# Side-chain requirements of a nanobody directed at E_1r26

The site on E_1r26 posed a problem of mixed chemistry. Its helices, strands and loops placed aromatic and aliphatic groups among many glutamates, so a binder had to cover nonpolar surface without stripping water from charges that it could not pair.

Target sequence: MARPSNVKPSPHVIKSLEELREATASNRISVIVFTHPDSKRSKEIKEKLKKLAEEFPDVDIYLVDTSTNPEAREWYNITSVPTFVIEKGGEPLGEVKGPDIDKLRETLDELLARLEHHHHHH

Starting nanobody sequence: QVQLQESGGGLVQAGGSLRLSCAASGSTSSIRFMGWYRQAPGKQRELVAAIINSGITAYANSVKGRFTISRDNAANTVYLQMNSLKPEDTAVYYCNVRLKGEGYLSPGYWGQGTQVTVSS

Co-folded model of the target and the binder:
Amino acid sequence: MARPSNVKPSPHVIKSLEELREATASNRISVIVFTHPDSKRSKEIKEKLKKLAEEFPDVDIYLVDTSTNPEAREWYNITSVPTFVIEKGGEPLGEVKGPDIDKLRETLDELLARLEHHHHHH
Amino acid sequence: QVQLQESGGGLVQAGGSLRLSCAASGSTSSIRFMGWYRQAPGKQRELVAAIINSGITAYANSVKGRFTISRDNAANTVYLQMNSLKPEDTAVYYCNVRLKGEGYLSPGYWGQGTQVTVSS
């Protein structure tokens, strides 16, 4: 069964910086989750991210393993894991360092509330 | 503070080439990221190509194989070689520079933009 209403997007595993930049260029909000397989904190976060994806169906969640994606780590200047980076259209919107899913949820709530009333001009 | 001087835009026929330059001056020793964005009328600004101080590059999918970013670290200058230009490449192109130690959310420094127009 593969209908959008019954199949919730779950974290998508990213395998390269090229794939990541292509994915996050969309007009949707992207949460990029930088992890490491040997980090106990990162493993605990993955289960919570599945629930977060259900809570925010308008947000795409991507997993980036820093041990296999050194270019993405360097591109985003990631110095600790887990780190959450939030983008829309390839533009930075937010960052949360550490395994604090509640802070990530709060940040997403704030960003979603602001997007109707905020203009980015450059 | 960093000041940016863009050059190299203009009018060109489809299939032609242009080379954009962006020279950074001022407090340039901490530059981490140099890149090009573009904005066409009625569209949101998009990243075209960028390079970080380690040499890693990224490109928009629509320009891969046609555009090449490079930089001259001694001159603090980034270049965008644009080949096989198409009418959809028509936009104002902006140089963006970001520094070490700035948070991910910092907007960095922006040039005033240079117009690229590709006629069919």

Nothing was measured in a laboratory: every structure was computed, and every outcome was a model's prediction. Residues were numbered sequentially along each chain, without an antibody numbering scheme.

In the starting design, binder residues F33, A50, I52, I56 and A58 gathered around target W75, while Y104 and L105 of the third complementarity-determining region (CDR3) lay against the strand bearing target P92. Each mutant was made from the running best and compared with it.

## 1. L105V and G108S

The CDR3 swaps L105V and G108S gave a predicted gain in binding. Leucine had lain across target P92, L93 and G94. The shorter valine kept G94 and added a backbone hydrogen bond to target E95, while position 108 had no persistent partner before or after. Framework Y37 also gained a hydrogen bond to the backbone of target G90. Backbone pairing may have helped, although neither swap was tested alone. Both entered the running best.

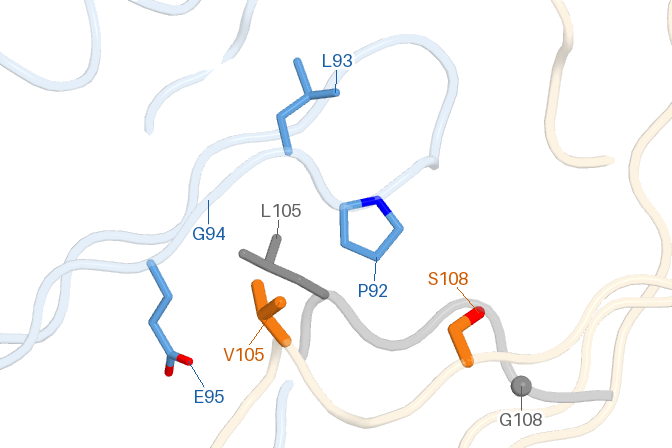
L105V and G108S are shown near target P92, L93, G94 and E95, with old side chains gray, new ones orange and target residues blue. These views use one predicted model apiece and draw its polar contacts as dashes; the text follows the consensus of the predictions, so the two can differ.

## 2. F33E and S106A

The mutant carrying F33E in CDR1 and S106A in CDR3 ranked lower and was set aside. Like the phenylalanine, E33 rested against target W75, and it added a hydrogen bond to that residue and a salt bridge to target R21. A106 only grazed target P92, where serine had made no lasting contact. Binder Y37 lost its hydrogen bond to target G90, but the new interactions looked favorable, and the contacts did not clearly explain the loss.

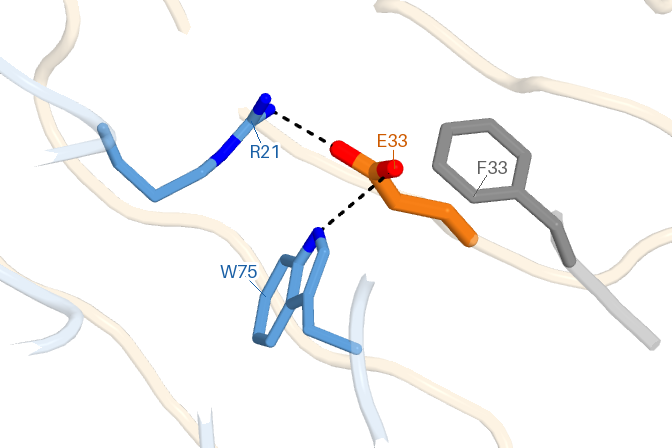
F33E is shown with target R21 and W75.

## 3. R32E and F33E

Together, R32E and F33E in CDR1 were predicted to strengthen binding. R32 had touched target N77 and hydrogen-bonded to the backbone of E74 and W75, all of which glutamate gave up. E33 again paired with target R21 and W75, and framework Y37 and L47 now engaged R21 too. A carboxylate suited the neighboring arginine and indole donors, yet F33E had also appeared in a loss, so its companion swap apparently mattered. Both swaps were carried forward.

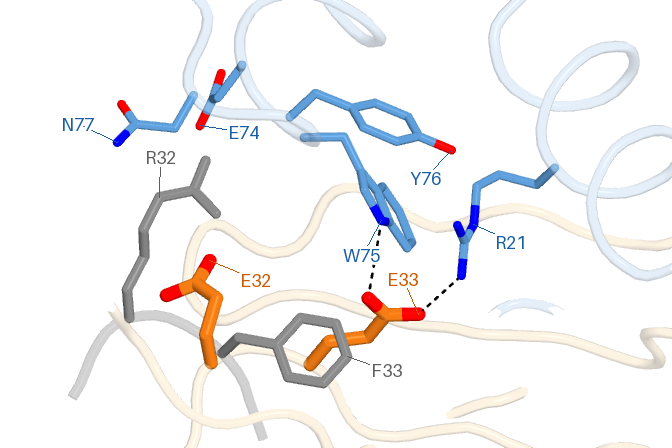
R32E and F33E are shown with target R21, E74, W75, Y76 and N77.

## 4. T28I and S106A

With T28I in CDR1 and S106A in CDR3, the design ranked higher and became the running best. Neither residue at position 28 engaged the target, and alanine at 106 skimmed target P92 as serine had. The new contact lay elsewhere, between binder Y104 and target W75. Removing the hydroxyl groups may have altered how the loops settled, but the swapped residues' own contacts offered no explanation.

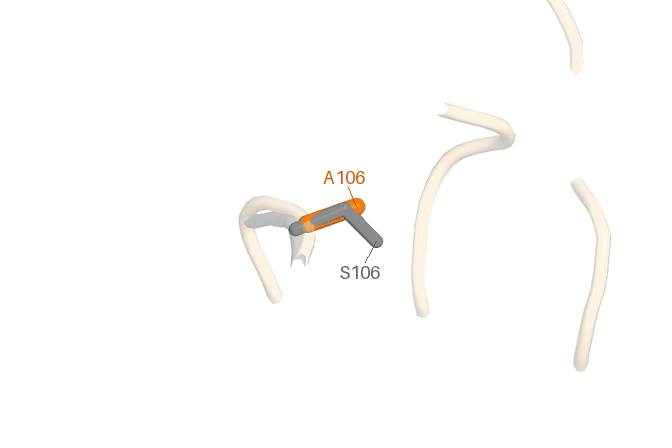
S106A is shown, with no target residue near enough to draw.

## 5. I56V and Y104I

Combining I56V in CDR2 with Y104I in CDR3 produced a large predicted loss. Valine preserved the contacts with target E71, E74 and W75. Isoleucine at 104 still met target Y76, V85 and P92 and reached E95, but it lost W75 and the tyrosine's hydrogen bonds to R21 and E87. The missing phenol, which could serve both nonpolar and charged neighbors, was the likelier cause. Neither swap was kept.

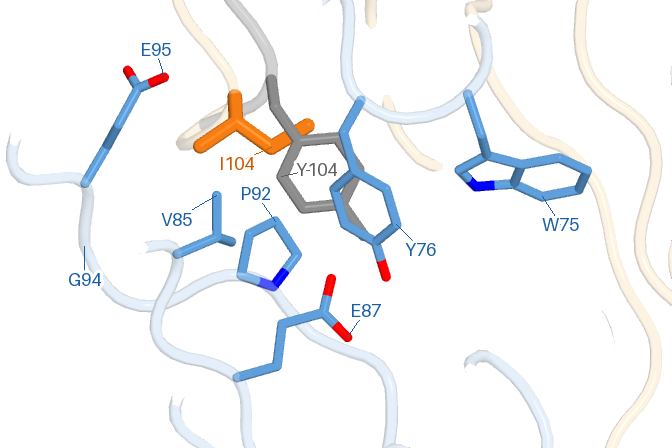
Y104I is shown among target W75, Y76, V85, E87, P92, G94 and E95.

## 6. E33V and Y104W

E33V and Y104W were predicted to weaken binding sharply. Valine lost the glutamate's links to target R21 and W75, while tryptophan left the tyrosine's partners and lay against target E95. The whole nanobody changed position. Loss of the carboxylate and a ring too bulky for the tyrosine's place were both plausible causes, and the running best retained E33 and Y104.

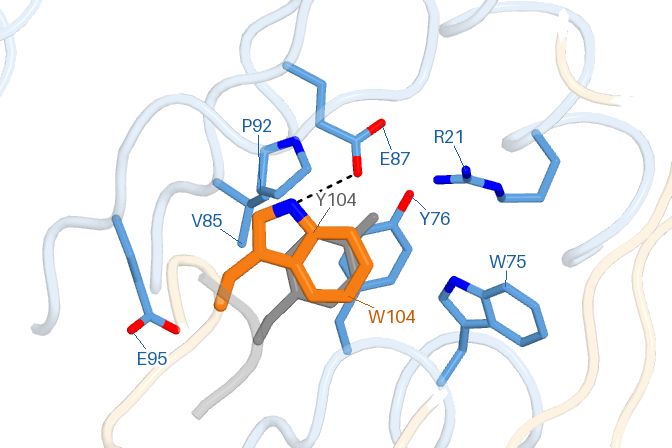
Y104W is shown with target R21, W75, Y76, V85, E87, P92 and E95.

## 7. Y59N and A106K

A large predicted loss followed Y59N in CDR2 and A106K in CDR3. The backbone hydrogen bond from binder Y59 to target E18 dwindled to a marginal contact, while lysine, like alanine, only brushed target P92. Binder Y104 lost its hold on target R21 and W75, and binder R98 came close to the like-charged R21. Since asparagine has the same backbone, the tyrosine ring may have helped by positioning the chain. The mutant was discarded.

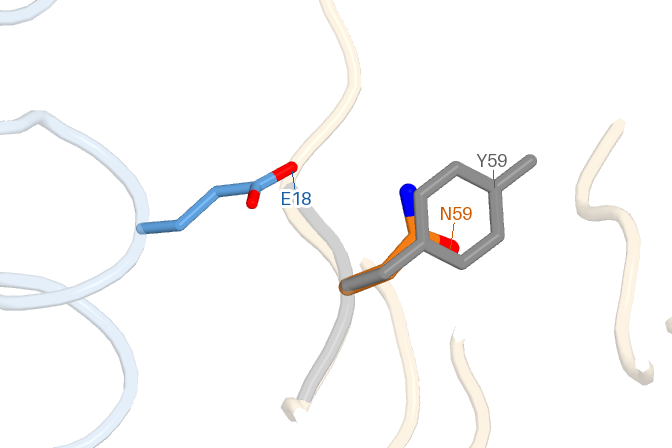
Y59N is shown beside target E18.

## 8. T57V and G103D

The mutant with T57V in CDR2 and G103D in CDR3 ranked far lower and was dropped. T57 had made only glancing contact with target L17, E18 and W75, as had G103 with target N77. The new complex could not be placed reliably, so its contacts were unknown. Replacing a flexible glycine beside binder Y104 might have strained the loop or brought unwelcome charge toward an acidic surface.

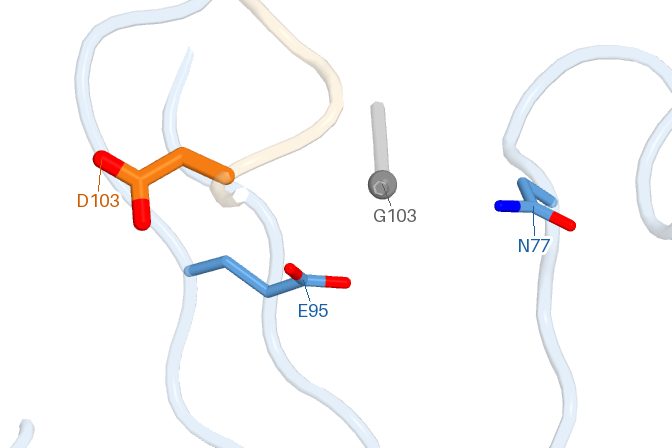
G103D is shown near target N77 and E95, with the mutant laid onto the earlier design's pose.

## 9. I56R and A58H

The CDR2 pair I56R and A58H was predicted to diminish binding greatly. Arginine formed salt bridges with target E71 and E74, which isoleucine had simply lain against, and stayed on W75. Histidine retained the alanine's contacts with target R21 and W75 but lost L17 and E18. Framework contacts with target A25, N27 and G90 also disappeared. The larger side chains may have disturbed a close fit, for which the added salt bridges did not compensate. Neither was retained.

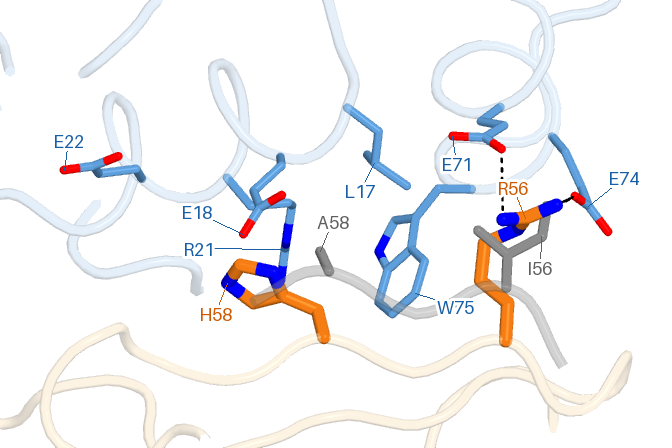
I56R and A58H are shown with target L17, E18, R21, E22, E71, E74 and W75.

## 10. I51H and A106P

Introducing I51H in CDR2 and A106P in CDR3 brought a steep predicted loss. Their faint contacts with target W75 and P92, respectively, vanished as the nanobody moved, and binder E33 lost its hydrogen bond to W75. Because both original residues were peripheral, the cause was probably indirect, perhaps altered internal packing from histidine or a backbone constrained by proline. The running best stood.

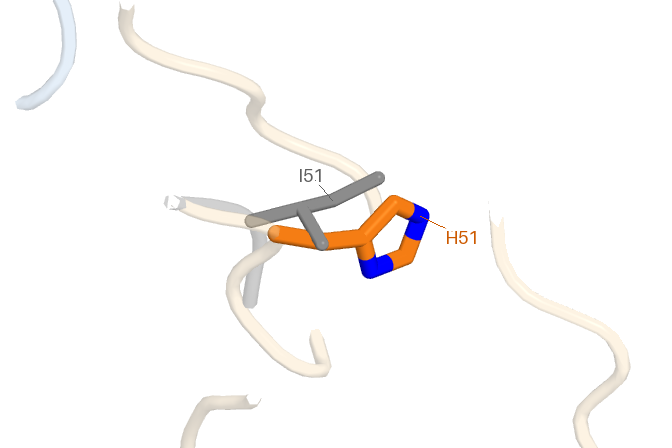
I51H is shown with the old binder laid onto the new pose and no target residue close enough to draw.

## 11. T57N and Y59N

T57N and Y59N, both in CDR2, ranked far below the running best and were rejected. Position 57 kept only a light touch on target E18, and position 59 lost its backbone hydrogen bond to that residue. Framework Y37 and Q44 parted from target A25 and N27. Both mutants containing Y59N had thus lost the same bond and fared badly, which implicated that swap without isolating it.

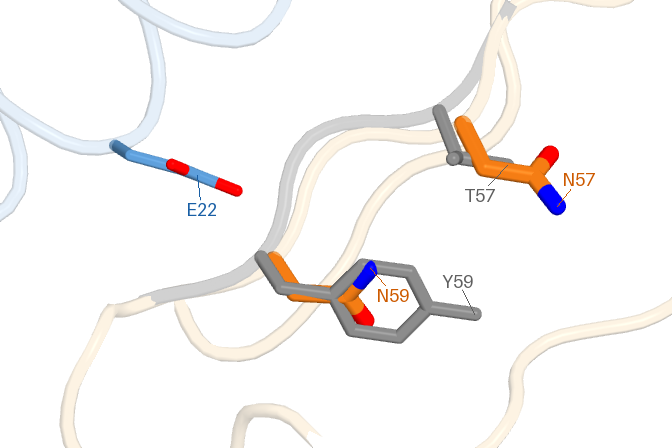
T57N and Y59N are shown near target E22, with the old binder laid onto the new pose.

## 12. I56F and R98M

Binding was predicted to weaken severely with I56F in CDR2 and R98M in CDR3. I56 had covered target E71, E74 and W75, and R98 had leaned on target P92. No dependable arrangement emerged for the mutant. A rigid ring might have crowded the target helix, or the arginine might have supported CDR3, but neither idea could be checked. Both swaps were abandoned.

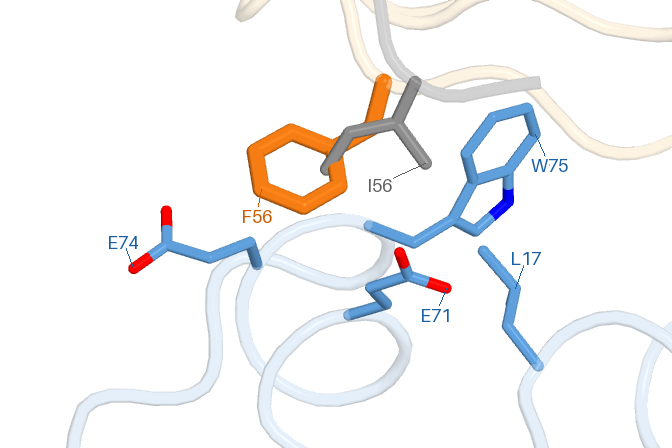
I56F is shown with target L17, E71, E74 and W75.

## 13. I28V and V105L

I28V in CDR1 and the reversion V105L in CDR3 left predicted binding essentially unchanged. Position 28 remained out of contact. Leucine kept target P92 and G94, added L93 and made a backbone hydrogen bond to E95, while binder Y104 lost target W75. Either aliphatic residue therefore seemed acceptable along this strand, which cautioned against crediting valine alone for the first mutant's gain. The running best kept I28 and V105.

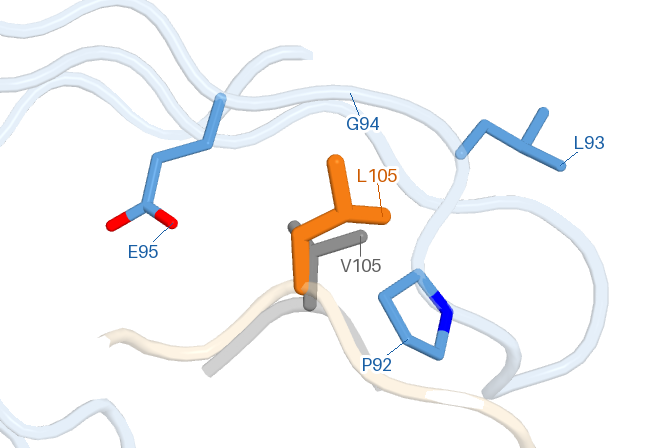
V105L is shown against target P92, L93, G94 and E95.

## 14. R98F and Y104L

The CDR3 swaps R98F and Y104L led to a large predicted loss. Phenylalanine extended the arginine's contact with target P92 to G90 and E91. Leucine, however, met only target G94, surrendering the tyrosine's nonpolar partners and its hydrogen bonds to target R21 and E87. As with Y104I, hydrophobicity alone appeared insufficient at this position. The mutant was not pursued.

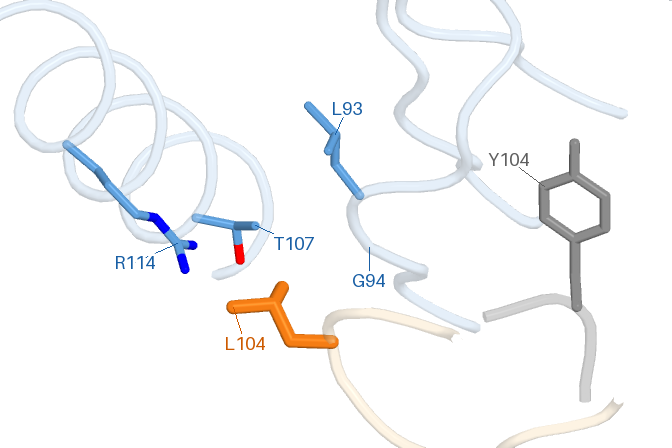
Y104L is shown with target L93, G94, T107 and R114, with the old binder laid onto the new pose.

## 15. A50V and S108L

With A50V in CDR2 and S108L in CDR3, the mutant ranked much lower. Valine lost the alanine's contact with target W75 and scarcely reached R21. Leucine settled against target E91 and P92, where serine had only grazed E91. The nanobody was displaced, and the hydrogen bond from binder E33 to target W75 broke. Extra bulk at either position could have levered it out of place, and neither swap was adopted.

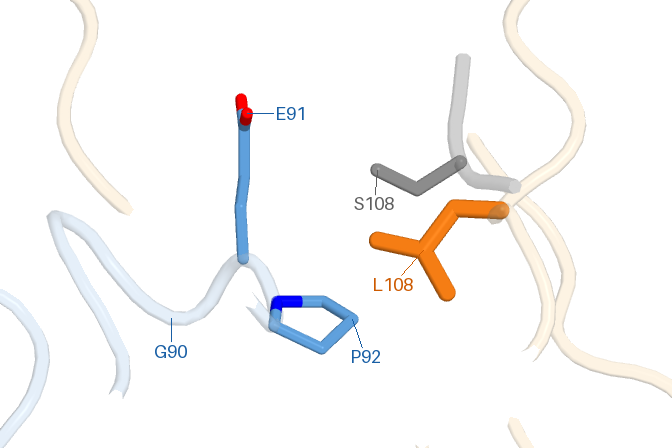
S108L is shown beside target G90, E91 and P92.

## 16. S54D and R98K

S54D in CDR2 and R98K in CDR3 were predicted to diminish binding markedly. Serine had hydrogen-bonded to target E74, and arginine had contacted target P92. The mutant's placement was too uncertain to read. Aspartate would be expected to repel E74 where a hydroxyl could donate to it, although the lysine may also have contributed. The running best was unchanged.

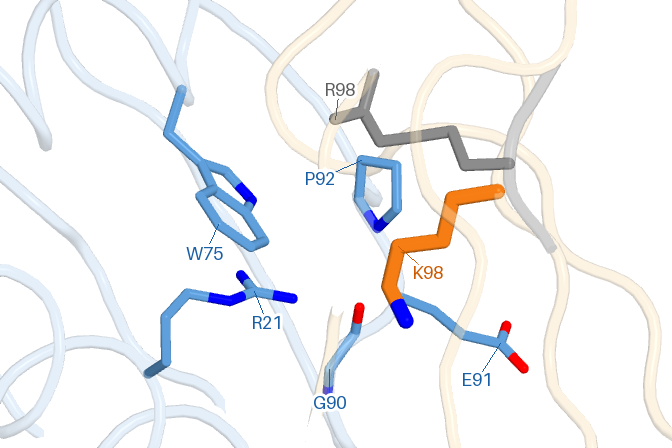
R98K is shown near target R21, W75, G90, E91 and P92, with the mutant laid onto the earlier design's pose.

## 17. I52F and V105I

A heavy predicted loss accompanied I52F in CDR2 and V105I in CDR3. I52 had rested on target W75, and V105 on target P92, G94 and E95, but no trustworthy complex was obtained after the swaps. Since position 105 had tolerated leucine, crowding of W75 by phenylalanine seemed the likelier cause, though isoleucine's different shape could not be excluded. Both swaps were discarded.

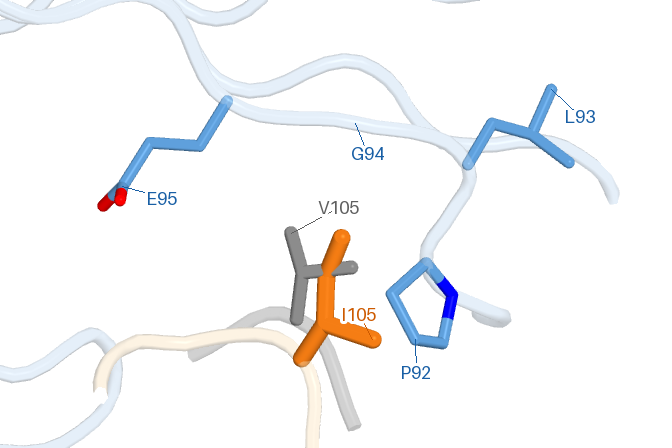
V105I is shown with target P92, L93, G94 and E95.

## 18. I28V and A106G

The mutant bearing I28V in CDR1 and A106G in CDR3 ranked about level with the running best and did not replace it. Position 28 again had no partner, and glycine stayed at the fringe of target P92, as alanine had. Binder S108 gained contact with target E91, while binder E102 lost its backbone hydrogen bond to target N77. The alanine's methyl group appeared dispensable.

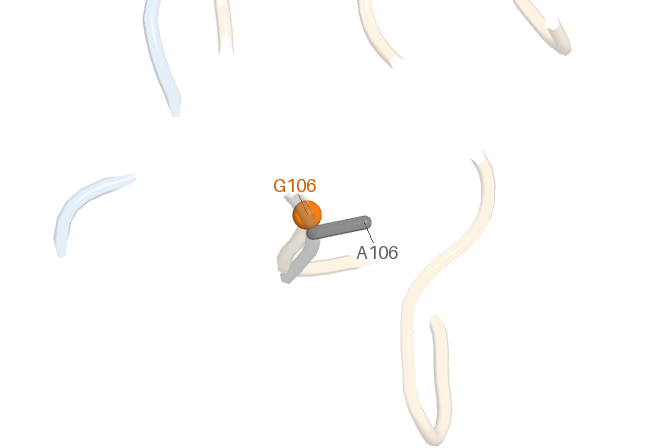
A106G is shown, with no target residue near enough to draw.

## What the predictions favored

The best design overall was the fourth mutant, which carried T28I, R32E, F33E, L105V, S106A and G108S and ranked far higher than the starting nanobody.

Final sequence: QVQLQESGGGLVQAGGSLRLSCAASGSISSIEEMGWYRQAPGKQRELVAAIINSGITAYANSVKGRFTISRDNAANTVYLQMNSLKPEDTAVYYCNVRLKGEGYVAPSYWGQGTQVTVSS

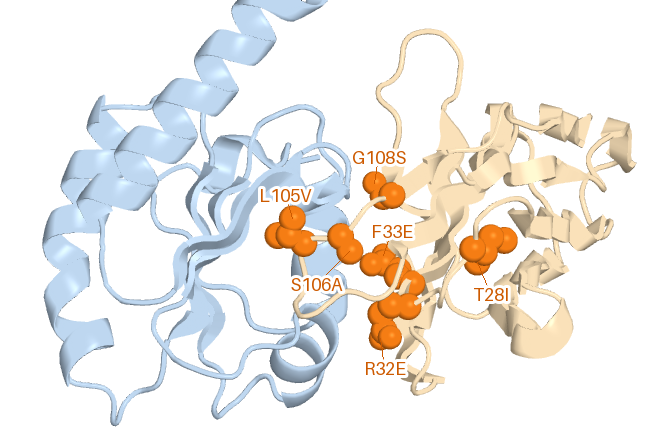
The whole final complex is shown with the target pale blue, the binder pale orange and side chains that differ from the start as orange spheres.

Because the swaps came in pairs, preferences at single positions remained inferences. The predictions favored a close fit around target W75, with small residues at binder positions 50 and 58 and aliphatic ones at 52 and 56. Beside these, binder E33, introduced together with E32, linked target R21 and W75. The hydroxyl-bearing S54 bonded to target E74, and the backbone of Y59 to target E18. The framework widened the interface, with Y37, Q44, L47, K64 and W110 meeting target A25, N27, R21, E18 and E91, respectively.

In CDR3, the predictions favored tyrosine at 104, whose ring lay among target W75, Y76, V85 and P92 while the residue hydrogen-bonded to R21 and E87. Valine or leucine suited 105, and alanine or glycine suited 106. Every mutant that replaced binder Y59, R98 or Y104 ranked far lower. The predictions also argued against added bulk around target W75, aspartate at binder 54 or 103, and lysine or proline at 106. New salt bridges or nonpolar contacts brought no predicted gain when that close fit or the tyrosine's interactions were lost.